Reading the interface between a minibinder and an Erysipelothrix hydrolase

The surface this binder covers is made of loops: one stretch is largely polar, with exposed backbone and acidic side chains, and its neighbour is more hydrophobic. They belong to the UPF0173 metal-dependent hydrolase HMPREF0357_10631 from Erysipelothrix. All structures and binding outcomes here are computed, not measured.

Target sequence: MKFIWHGHSCFEIICSENKRLIIDPFITENSLSSTEISKISVDAILITHAHEDHVGDAALIAKQNNAPIICIVELANYLEKEGLSTIGMNLGGTYHLPFASIKMTPALHSSSYKGKEMGVAAGFVIDDRHTRFYHAGDTALFSDMELIGPVDVACLPIGDHFTMGIDDAAHATHFISSRYYIPMHYNTFPLIEADPELFKEKCLPKKVIIPKIGELYHVN

Starting minibinder, 91 residues: GLSQGKQVKFVKDRLKEDGLPYQKLSAEERAEVLKILFAAADANAEAEKRRAAEADDEDAGKVSKKIEKRQIAGLARAAKEIRRAIRRRRQ

Backbone model:
Amino acid sequence: MKFIWHGHSCFEIICSENKRLIIDPFITENSLSSTEISKISVDAILITHAHEDHVGDAALIAKQNNAPIICIVELANYLEKEGLSTIGMNLGGTYHLPFASIKMTPALHSSSYKGKEMGVAAGFVIDDRHTRFYHAGDTALFSDMELIGPVDVACLPIGDHFTMGIDDAAHATHFISSRYYIPMHYNTFPLIEADPELFKEKCLPKKVIIPKIGELYHVN
Amino acid sequence: GLSQGKQVKFVKDRLKEDGLPYQKLSAEERAEVLKILFAAADANAEAEKRRAAEADDEDAGKVSKKIEKRQIAGLARAAKEIRRAIRRRRQ
């Protein structure tokens, strides 16, 4: 499995057989992203929750790629009425693609889109039969994170204010068994300013990868 | 008022129109963009708070459209400042 971080919570995942997923495709309105939207090529889109900084450019990418959007059932129903192909899921369920399984995990956060409640927030475990990749979405710290691992990669929000800050995210690494931890959801806006090196320091001796935006990373 | 994300997109689009597509900027140039952009966005946010407090009895829709027009003008000035700063760096 390979991945690219586009800033905020946006991850491209390259599964076995070179099938591609994008999670929380906040790109054109993302201050950290330098990716040209027309060059995004994916087989499916995952959305952790309905906030605009996670839904992002999902509609554009879905139409451009003829790709389904996988998200909480309430958001999926809304987007289907907008003419998009969707796969509605709920917490604890698993959806099987030919090349990966997608498990929807709990997250403790609100979820609304254009002023409407859109079910609950979620995270995802992506398993391509070689590597397990956990994306927490937006969340507070909670002890049932213990049930998520083991995984190879765990992406955790550190921006504080709207999600876990650095201390709570470092605490989450004691619940979530992972080979690598990745900080996300920081420095996109002034309110969520954080130092990812401080997160890395607080997690020692656990291994933290601080990705450079747009750079390809290999997980073996 | 415009969301921070929409203000970011406005500036990126303006720079693209000026031959400075964001994806072709260096890391140092992008840092300069964000410095100027967030200063403009902060100024827009402070102006919006002040106008909302002054307009307690005014039509909320009319106040919102007036705020957005001023925010766009501020962002256009920020985009010009960014363009000048990048071109000076490249000399």
């Amino acid at each position: 499995m390979k991945f690219i971080w586009h800033g905020h919570s946006c991850f491209e995942i390259i599964c076995s057989e070179n099938k591609r997923l994008i999670i929380d495709p906040f790109i054109t309105e993302n201050s950290l992203s330098s990716t040209e939207i027309s060059k995004i090529s994916v087989d499916a889109i995952l959305i952790t929750h309905a906030h605009e900084d996670h839904v992002g450019d999902a509609a554009l990418i879905a139409k451009q790629n003829n790709a389904p959007i996988i998200c909480i059932v309430e958001l999926a129903n809304y987007l289907e009425k907008e003419g998009l192909s969707t796969i509605g899921m709920n917490l604890g369920g698993t959806y099987h693609l030919p090349f990966a399984s997608i498990k929807m995990t709990p997250a403790l956060h609100s979820s609304s889109y254009k002023g409407k409640e859109m079910g609950v927030a979620a995270g995802f475990v992506i398993d391509d039969r070689h590597t397990r990749f956990y994306h927490a979405g937006d969340t507070a710290l909670f002890s049932d994170m213990e049930l998520i691992g083991p995984v190879d990669v765990a992406c955790l929000p550190i921006g504080d204010h709207f999600t876990m800050g650095i201390d709570d995210a470092a605490h989450a690494t004691h619940f979530i068994s992972s080979r690598y931890y990745i900080p996300m959801h920081y420095n996109t806006f002034p309110l969520i300013e954080a130092d990812p090196e401080l997160f890395k320091e607080k997690c020692l001796p656990k291994k933290v990868i601080i990705p450079k935006i747009g750079e390809l990373y290999h997980v073996n | 008022g415009l969301s921070q994300g929409k203000q970011v997109k406005f500036v990126k689009d303006r720079l693209k129109e000026d031959g400075l597509p964001y994806q072709k900027l260096s890391a140092e140039e992008r840092a300069e963009v964000l410095k100027i952009l967030f200063a403009a966005a902060d100024a827009n946010a402070e102006a919006e708070k002040r106008r909302a407090a002054e307009a307690d009895d005014e039509d909320a829709g009319k106040v919102s459209k007036k705020i957005e027009k001023r925010q766009i003008a501020g962002l256009a000035r920020a985009a010009k400042e960014i363009r000048r700063a990048i071109r000076r760096r490249r000399q």

On the binder's first helix, Gln4 rests against target Phe189, Val8 against Glu29 and Ser31, and Lys9 against Thr28 and Glu29, while Lys12 hydrogen-bonds to the target backbone. Binder Tyr22 reaches the target from a loop, and Arg30, Leu34 and Phe38 do so from the second helix. Each round mutates the best design so far, and only improvements carry forward.

Round 1. How does the Lys9Asp, Leu34Tyr, Phe38Ile variant compare with the starting design in affinity?

Result: It is predicted to fall short. The original side chains meet target Thr28, Glu29, Ser31 and Pro190, but the variant cannot be placed reliably. Aspartate may repel target Glu29, and the second-helix mutations may spoil the fit around Ser31.

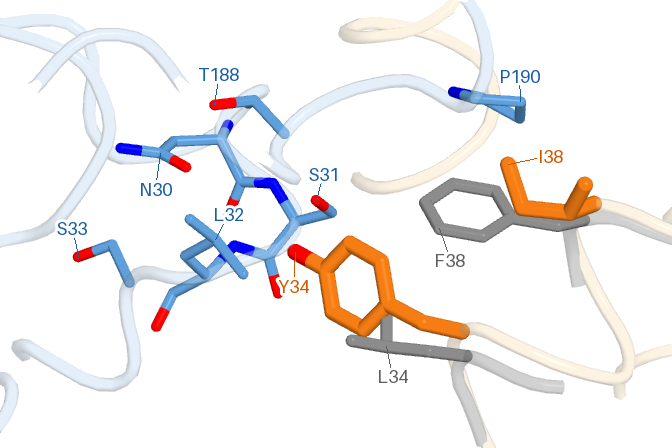
Leu34Tyr and Phe38Ile on the earlier pose near target Ser31 and Pro190, with old side chains gray, new ones orange and target residues blue. Each close-up shows one of several predicted models, with close polar atoms joined by dashes; only those that persist from model to model count as bonds in the text.

Round 2. For Lys6Arg, Tyr22Met and Gln23Asp, in which direction does binding move, if any?

Result: Sharply upward in the prediction, and all three carry forward. In the binder's loop, Met22 gives up tyrosine's hydrogen bond to the target Ser31 backbone but stays against Ser34. Asp23 forms a backbone-to-backbone hydrogen bond with target Ser34, which glutamine only grazed. Position 6 skims target Glu29 either way, so a better-seated loop is a plausible cause, though no mutation is isolated.

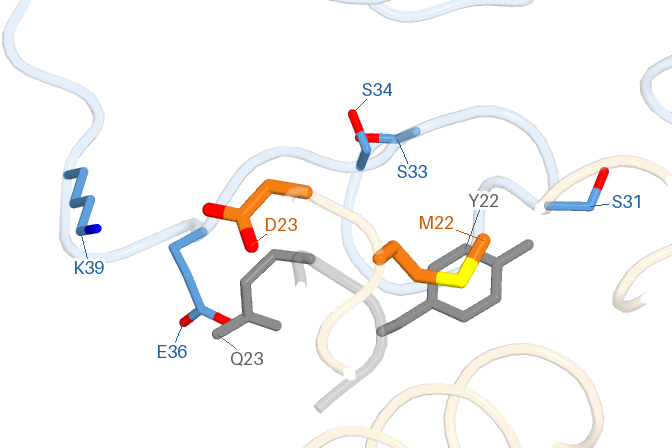
Tyr22Met and Gln23Asp beside target Ser31, Ser34 and Glu36.

Round 3. Would Arg6Lys with Asp42Val make a stronger or a weaker candidate?

Result: Stronger, the model suggests, and both are kept. The restored Lys6 still only skims target Glu29. On the second helix, Val42 brushes target Pro190 where aspartate had no steady contact, and binder Phe38 gains target Thr188. Removing a charge beside this hydrophobic patch may be what helps.

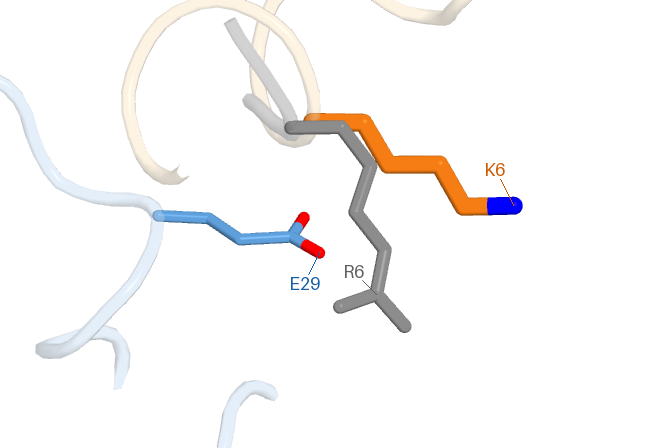
Arg6Lys beside target Glu29.

Round 4. Does binding get worse or better with Lys6Arg, Asp23Ser and Leu34Met?

Result: Worse, by prediction. Ser23 keeps the backbone bond to target Ser34 but loses aspartate's salt bridge to target Lys39, along with its unfavorable closeness to Glu36. Leu34 lies against target Ser31 and Leu32, whereas methionine keeps only Leu32. Either loss could matter, while position 6 remains peripheral.

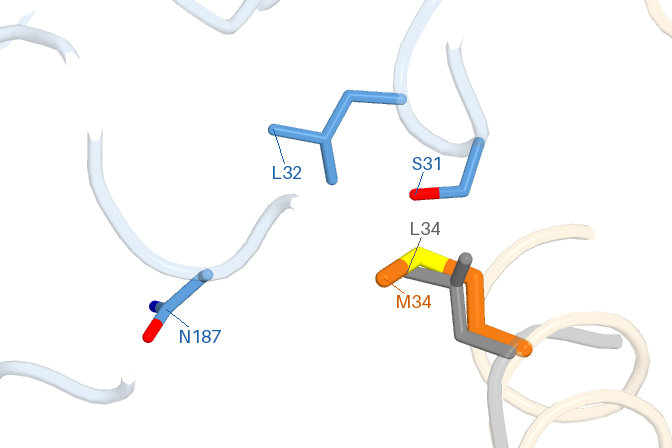
Leu34Met near target Ser31 and Leu32.

Round 5. Does the Lys6Gly, Arg30Ser, Phe38Ile variant retain, exceed or fall short of the binding of the best design so far?

Result: It is predicted to fall far short, with no dependable placement. Binder Lys6 and Arg30 touch the target only lightly, but Phe38 spreads over target Ser31, Thr188, Phe189 and Pro190. Isoleucine probably covers less of that surface, and glycine may loosen the first helix.

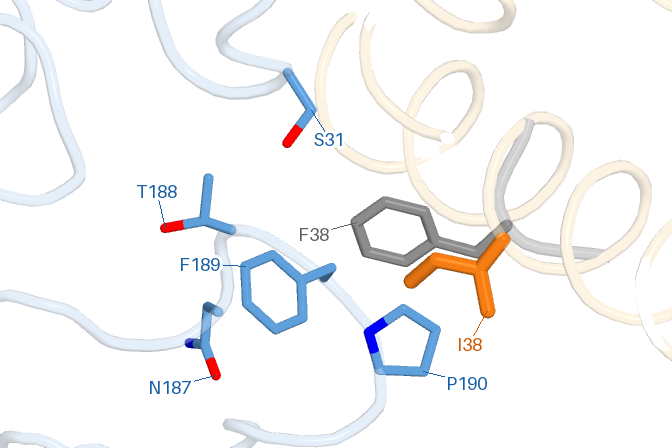
Phe38Ile on the earlier pose, near target Thr188, Phe189 and Pro190.

Round 6. How does affinity with Gly5Asp, Val8Leu and Lys12Leu compare with that of the best design so far?

Result: Computed affinity is much lower, and the binder's position is uncertain. Lys12 donates hydrogen bonds to the backbone of target Ile27, Thr28, Asn30 and Ser33, which leucine's side chain cannot do. Asp5 may also repel target Glu29, and Leu8 may crowd the space valine fills.

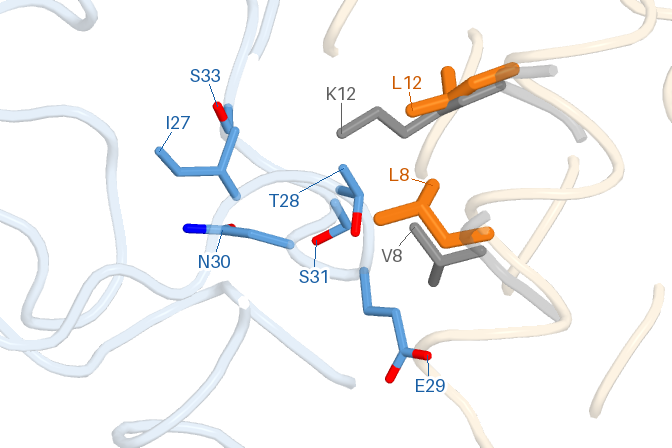
Lys12Leu and Val8Leu on the earlier pose, along target Ile27 to Ser31.

Round 7. Which way, if at all, do Gly5Ala, Lys16Leu and Leu34Met shift binding?

Result: Steeply downward in the model, leaving no trustworthy pose. Lys16, on the first helix, forms a salt bridge with target Glu36 that leucine cannot replace. Met34 allowed a defined complex in round 4, so suspicion falls more on the lost charge or the added methyl at position 5.

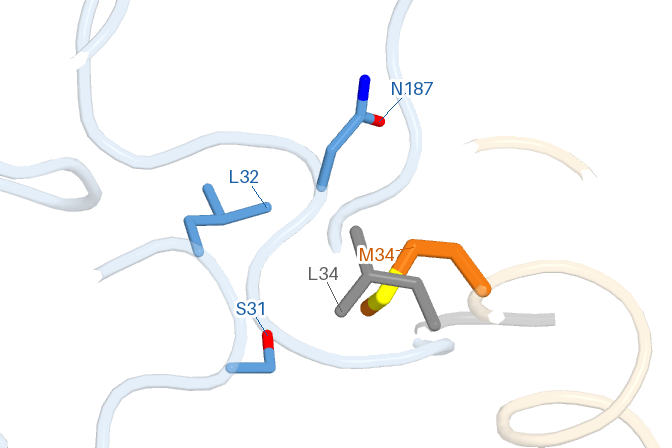
Leu34Met with target Ser31, Leu32 and Asn187.

Round 8. Is the Gly5Tyr, Lys6Ile variant a stronger or a weaker candidate?

Result: Much weaker, the prediction says, and its placement is unresolved. Both original residues merely graze target Glu29, so lost contacts explain little. Glycine's lack of a side chain may let the first helix approach more closely than tyrosine permits.

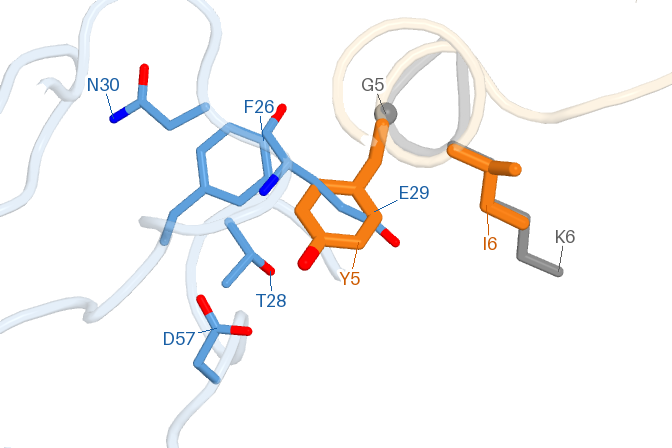
Gly5Tyr and Lys6Ile on the earlier pose, near target Thr28, Glu29 and Asn30.

Round 9. With Lys9Tyr and Asp23His, is binding worse or better?

Result: It is expected to be worse. Tyr9 keeps target Thr28 but loses Glu29, whose negative charge should suit lysine. His23 keeps the backbone bond to target Ser34 and trades the Lys39 salt bridge for a hydrogen bond to Glu36. The new bond apparently does not offset the losses.

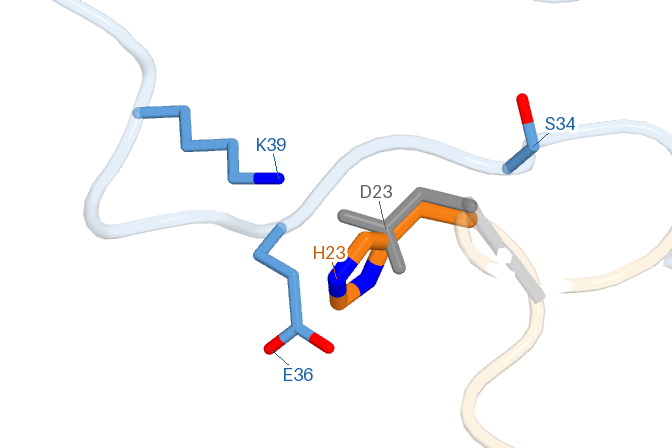
Asp23His among target Ser34, Glu36 and Lys39.

Round 10. Does the Asp23Gln, Ala41Ile variant match, exceed or trail the best design so far?

Result: It exceeds it in predicted binding, and both mutations carry forward. The restored Gln23 gives up target Ser34 and Lys39 but hydrogen-bonds to Glu36, removing a pairing of like charges. On the second helix, Ile41 settles against target Pro190, where alanine made no lasting contact, and binder Phe38 exchanges target Ser31 for Asn187. Charge relief and added hydrophobic contact could each contribute.

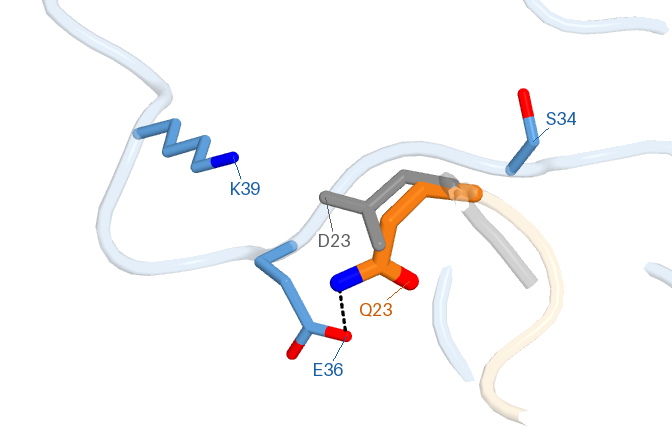
Asp23Gln among target Ser34, Glu36 and Lys39.

Round 11. How does the Val8Arg, Leu34Asn variant compare in affinity with the best design so far?

Result: It is modelled as far weaker, with no settled position. Binder Val8 and Leu34 both lean on target Ser31, from different helices. Arginine may be too long for valine's place despite the nearby target Glu29, and polar asparagine is probably a poor partner for target Leu32.

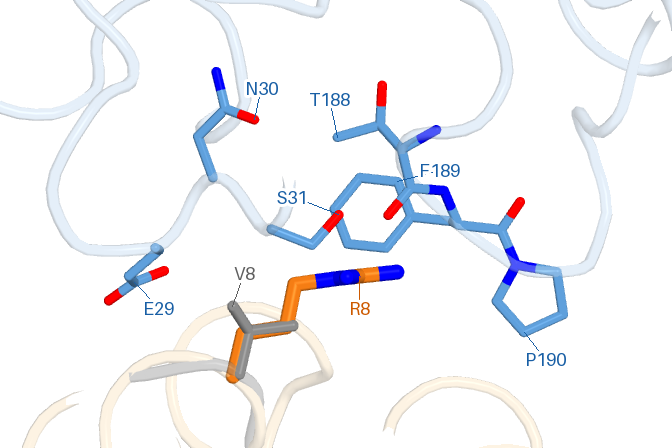
Val8Arg on the earlier pose, near target Glu29, Ser31 and Phe189.

Round 12. For Gly5Arg with Phe38Tyr, what is the direction of any change in binding?

Result: Far downward, as computed, with no reliable complex. Gly5 lies close to target Glu29 and Phe189, so arginine may not fit. Phe38 nestles against target Asn187 through Pro190 and Glu193, where an extra hydroxyl could be hard to accommodate. The effects cannot be separated.

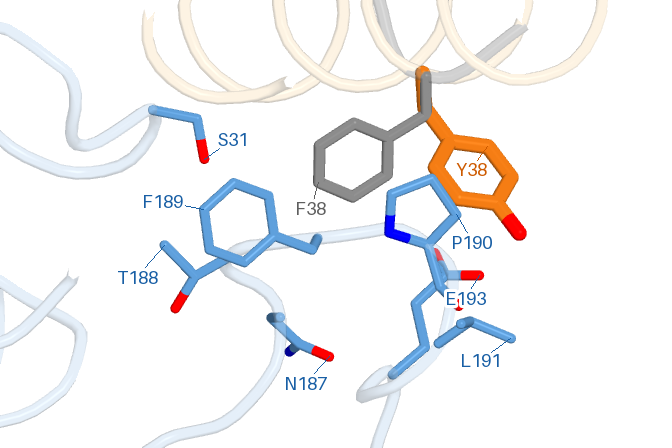
Phe38Tyr on the earlier pose, near target Asn187, Pro190 and Glu193.

Round 13. Would Lys12His and Phe38Thr give a stronger or a weaker candidate?

Result: A much weaker one is predicted, and its pose is uncertain. Histidine, shorter and mostly neutral, is unlikely to reproduce lysine's bonds to the backbone of target Ile27, Asn30 and Ser33. Threonine offers target Pro190 far less surface than phenylalanine, so both parts of the interface may suffer.

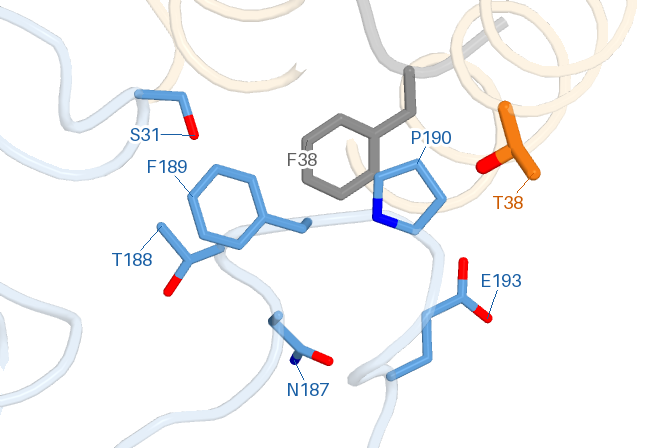
Phe38Thr near target Thr188, Phe189 and Pro190.

Round 14. Do Val8Ala, Gln23Val and Phe38Ser make binding worse or better?

Result: Worse, according to the model. Ala8 keeps target Ser31 but loses Glu29. Val23 swaps the hydrogen bond to target Glu36 for a backbone bond to Ser34, and Ser38 holds none of phenylalanine's contacts. A defined complex survives, so losing the ring need not abolish the pose.

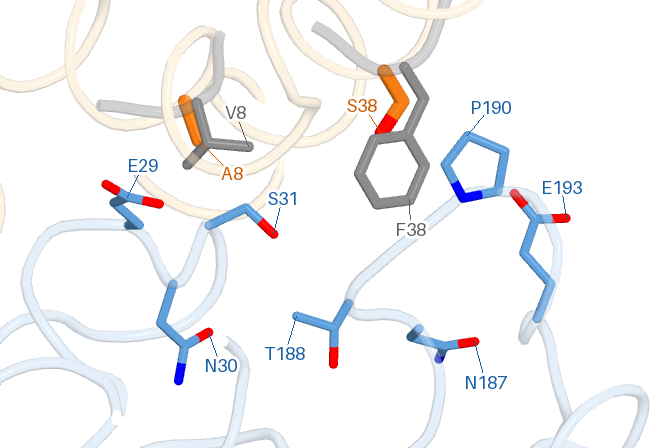
Phe38Ser and Val8Ala near target Glu29, Ser31 and Pro190.

Round 15. Does Lys12Tyr with Lys16Asn retain, exceed or fall short of the binding of the best design so far?

Result: Predicted binding falls far short, and no convincing placement emerges. The mutations remove the amino groups that bond to the target backbone and pair with target Glu36. This acidic loop seems to favor long, positive side chains here.

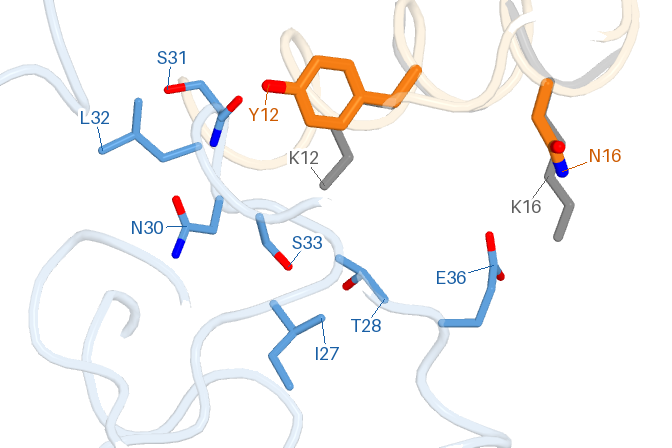
Lys12Tyr and Lys16Asn on the earlier pose, near target Ile27, Ser33 and Glu36.

Round 16. Where does the Val8Met, Lys9Ala variant stand in affinity against the best design so far?

Result: Far below it in the prediction, without a dependable pose. Alanine lacks lysine's reach toward target Thr28 and Glu29, and methionine may overfill valine's place. Every larger residue tried at position 8 accompanies an uncertain pose while alanine does not, hinting at a size limit, although none is tested alone.

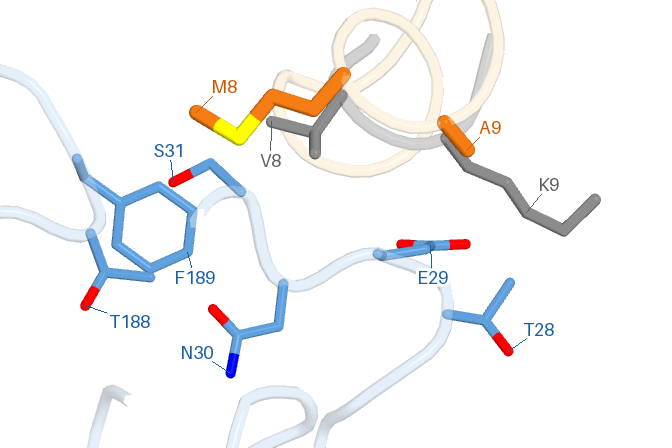
Val8Met and Lys9Ala near target Thr28, Glu29 and Ser31.

Round 17. In which direction, if any, does binding change with Gly5His and Phe38Asn?

Result: Strongly downward, the model indicates, and the binder cannot be placed with confidence. Asparagine probably forfeits the ring's packing around target Pro190. Since the Ser38 variant kept a pose, histidine's bulk near target Glu29 and Phe189 may share the blame.

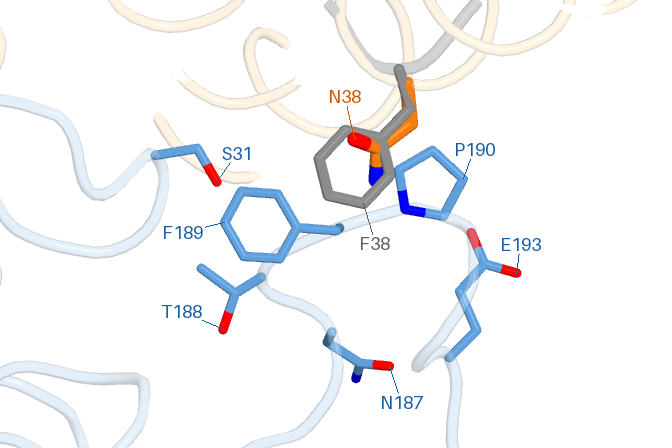
Phe38Asn near target Asn187, Pro190 and Glu193.

Round 18. Is the Gln23Thr, Leu37Asn variant a stronger or a weaker candidate?

Result: Far weaker by prediction, with an unresolved pose. Threonine may miss glutamine's hydrogen bond to target Glu36, but position 23 accepts other residues, and Leu37 only grazes target Ser31. The contacts do not explain so large a drop; asparagine may destabilize the second helix.

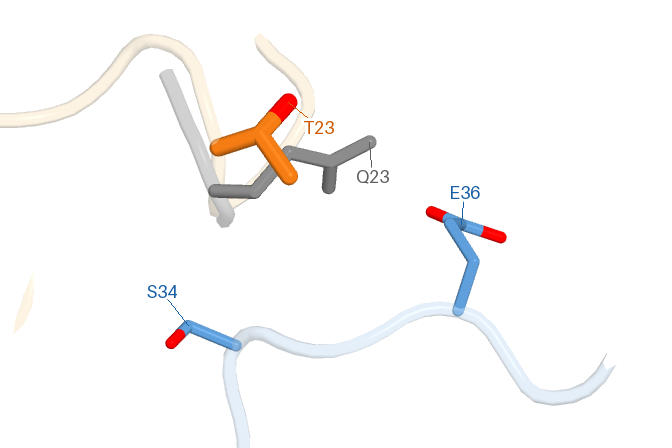
Gln23Thr on the earlier pose, beside target Ser34 and Glu36.

The best design overall comes from round 10. It differs from the start by Tyr22Met, Ala41Ile and Asp42Val, and is predicted to bind far better.

Its sequence: GLSQGKQVKFVKDRLKEDGLPMQKLSAEERAEVLKILFAAIVANAEAEKRRAAEADDEDAGKVSKKIEKRQIAGLARAAKEIRRAIRRRRQ

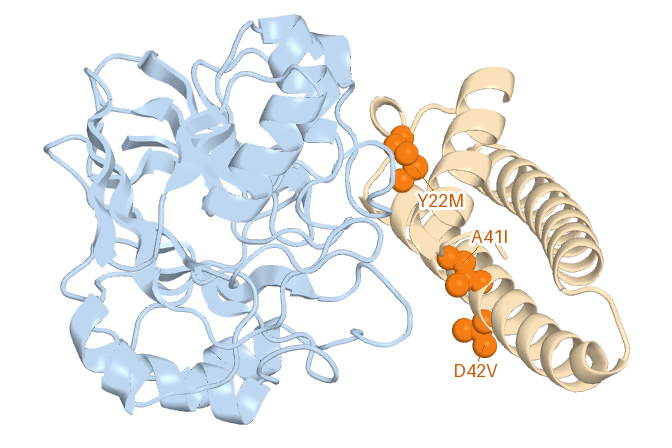
The whole final complex, with the target pale blue, the binder pale orange and side chains that differ from the start as orange spheres.

Because the mutations come in groups, preferences at single positions are inferences. Along the target's polar loop, the predictions favor binder lysines: Lys12 for backbone hydrogen bonds, Lys9 beside target Glu29, and Lys16 paired with target Glu36. They favor compact Val8 and hydrophobic Leu34 around target Ser31, with Met22 against target Ser34 and neutral, hydrogen-bonding Gln23 facing Glu36. Over target Phe189 and Pro190, they favor keeping Gln4 and aromatic Phe38, supported by nonpolar Ile41 and Val42.

The predictions argue against any of the side chains tried in place of binder Gly5, extra bulk at position 8, loss of the interface lysines, replacement of Phe38, and polar substitutes for Leu34 or Leu37.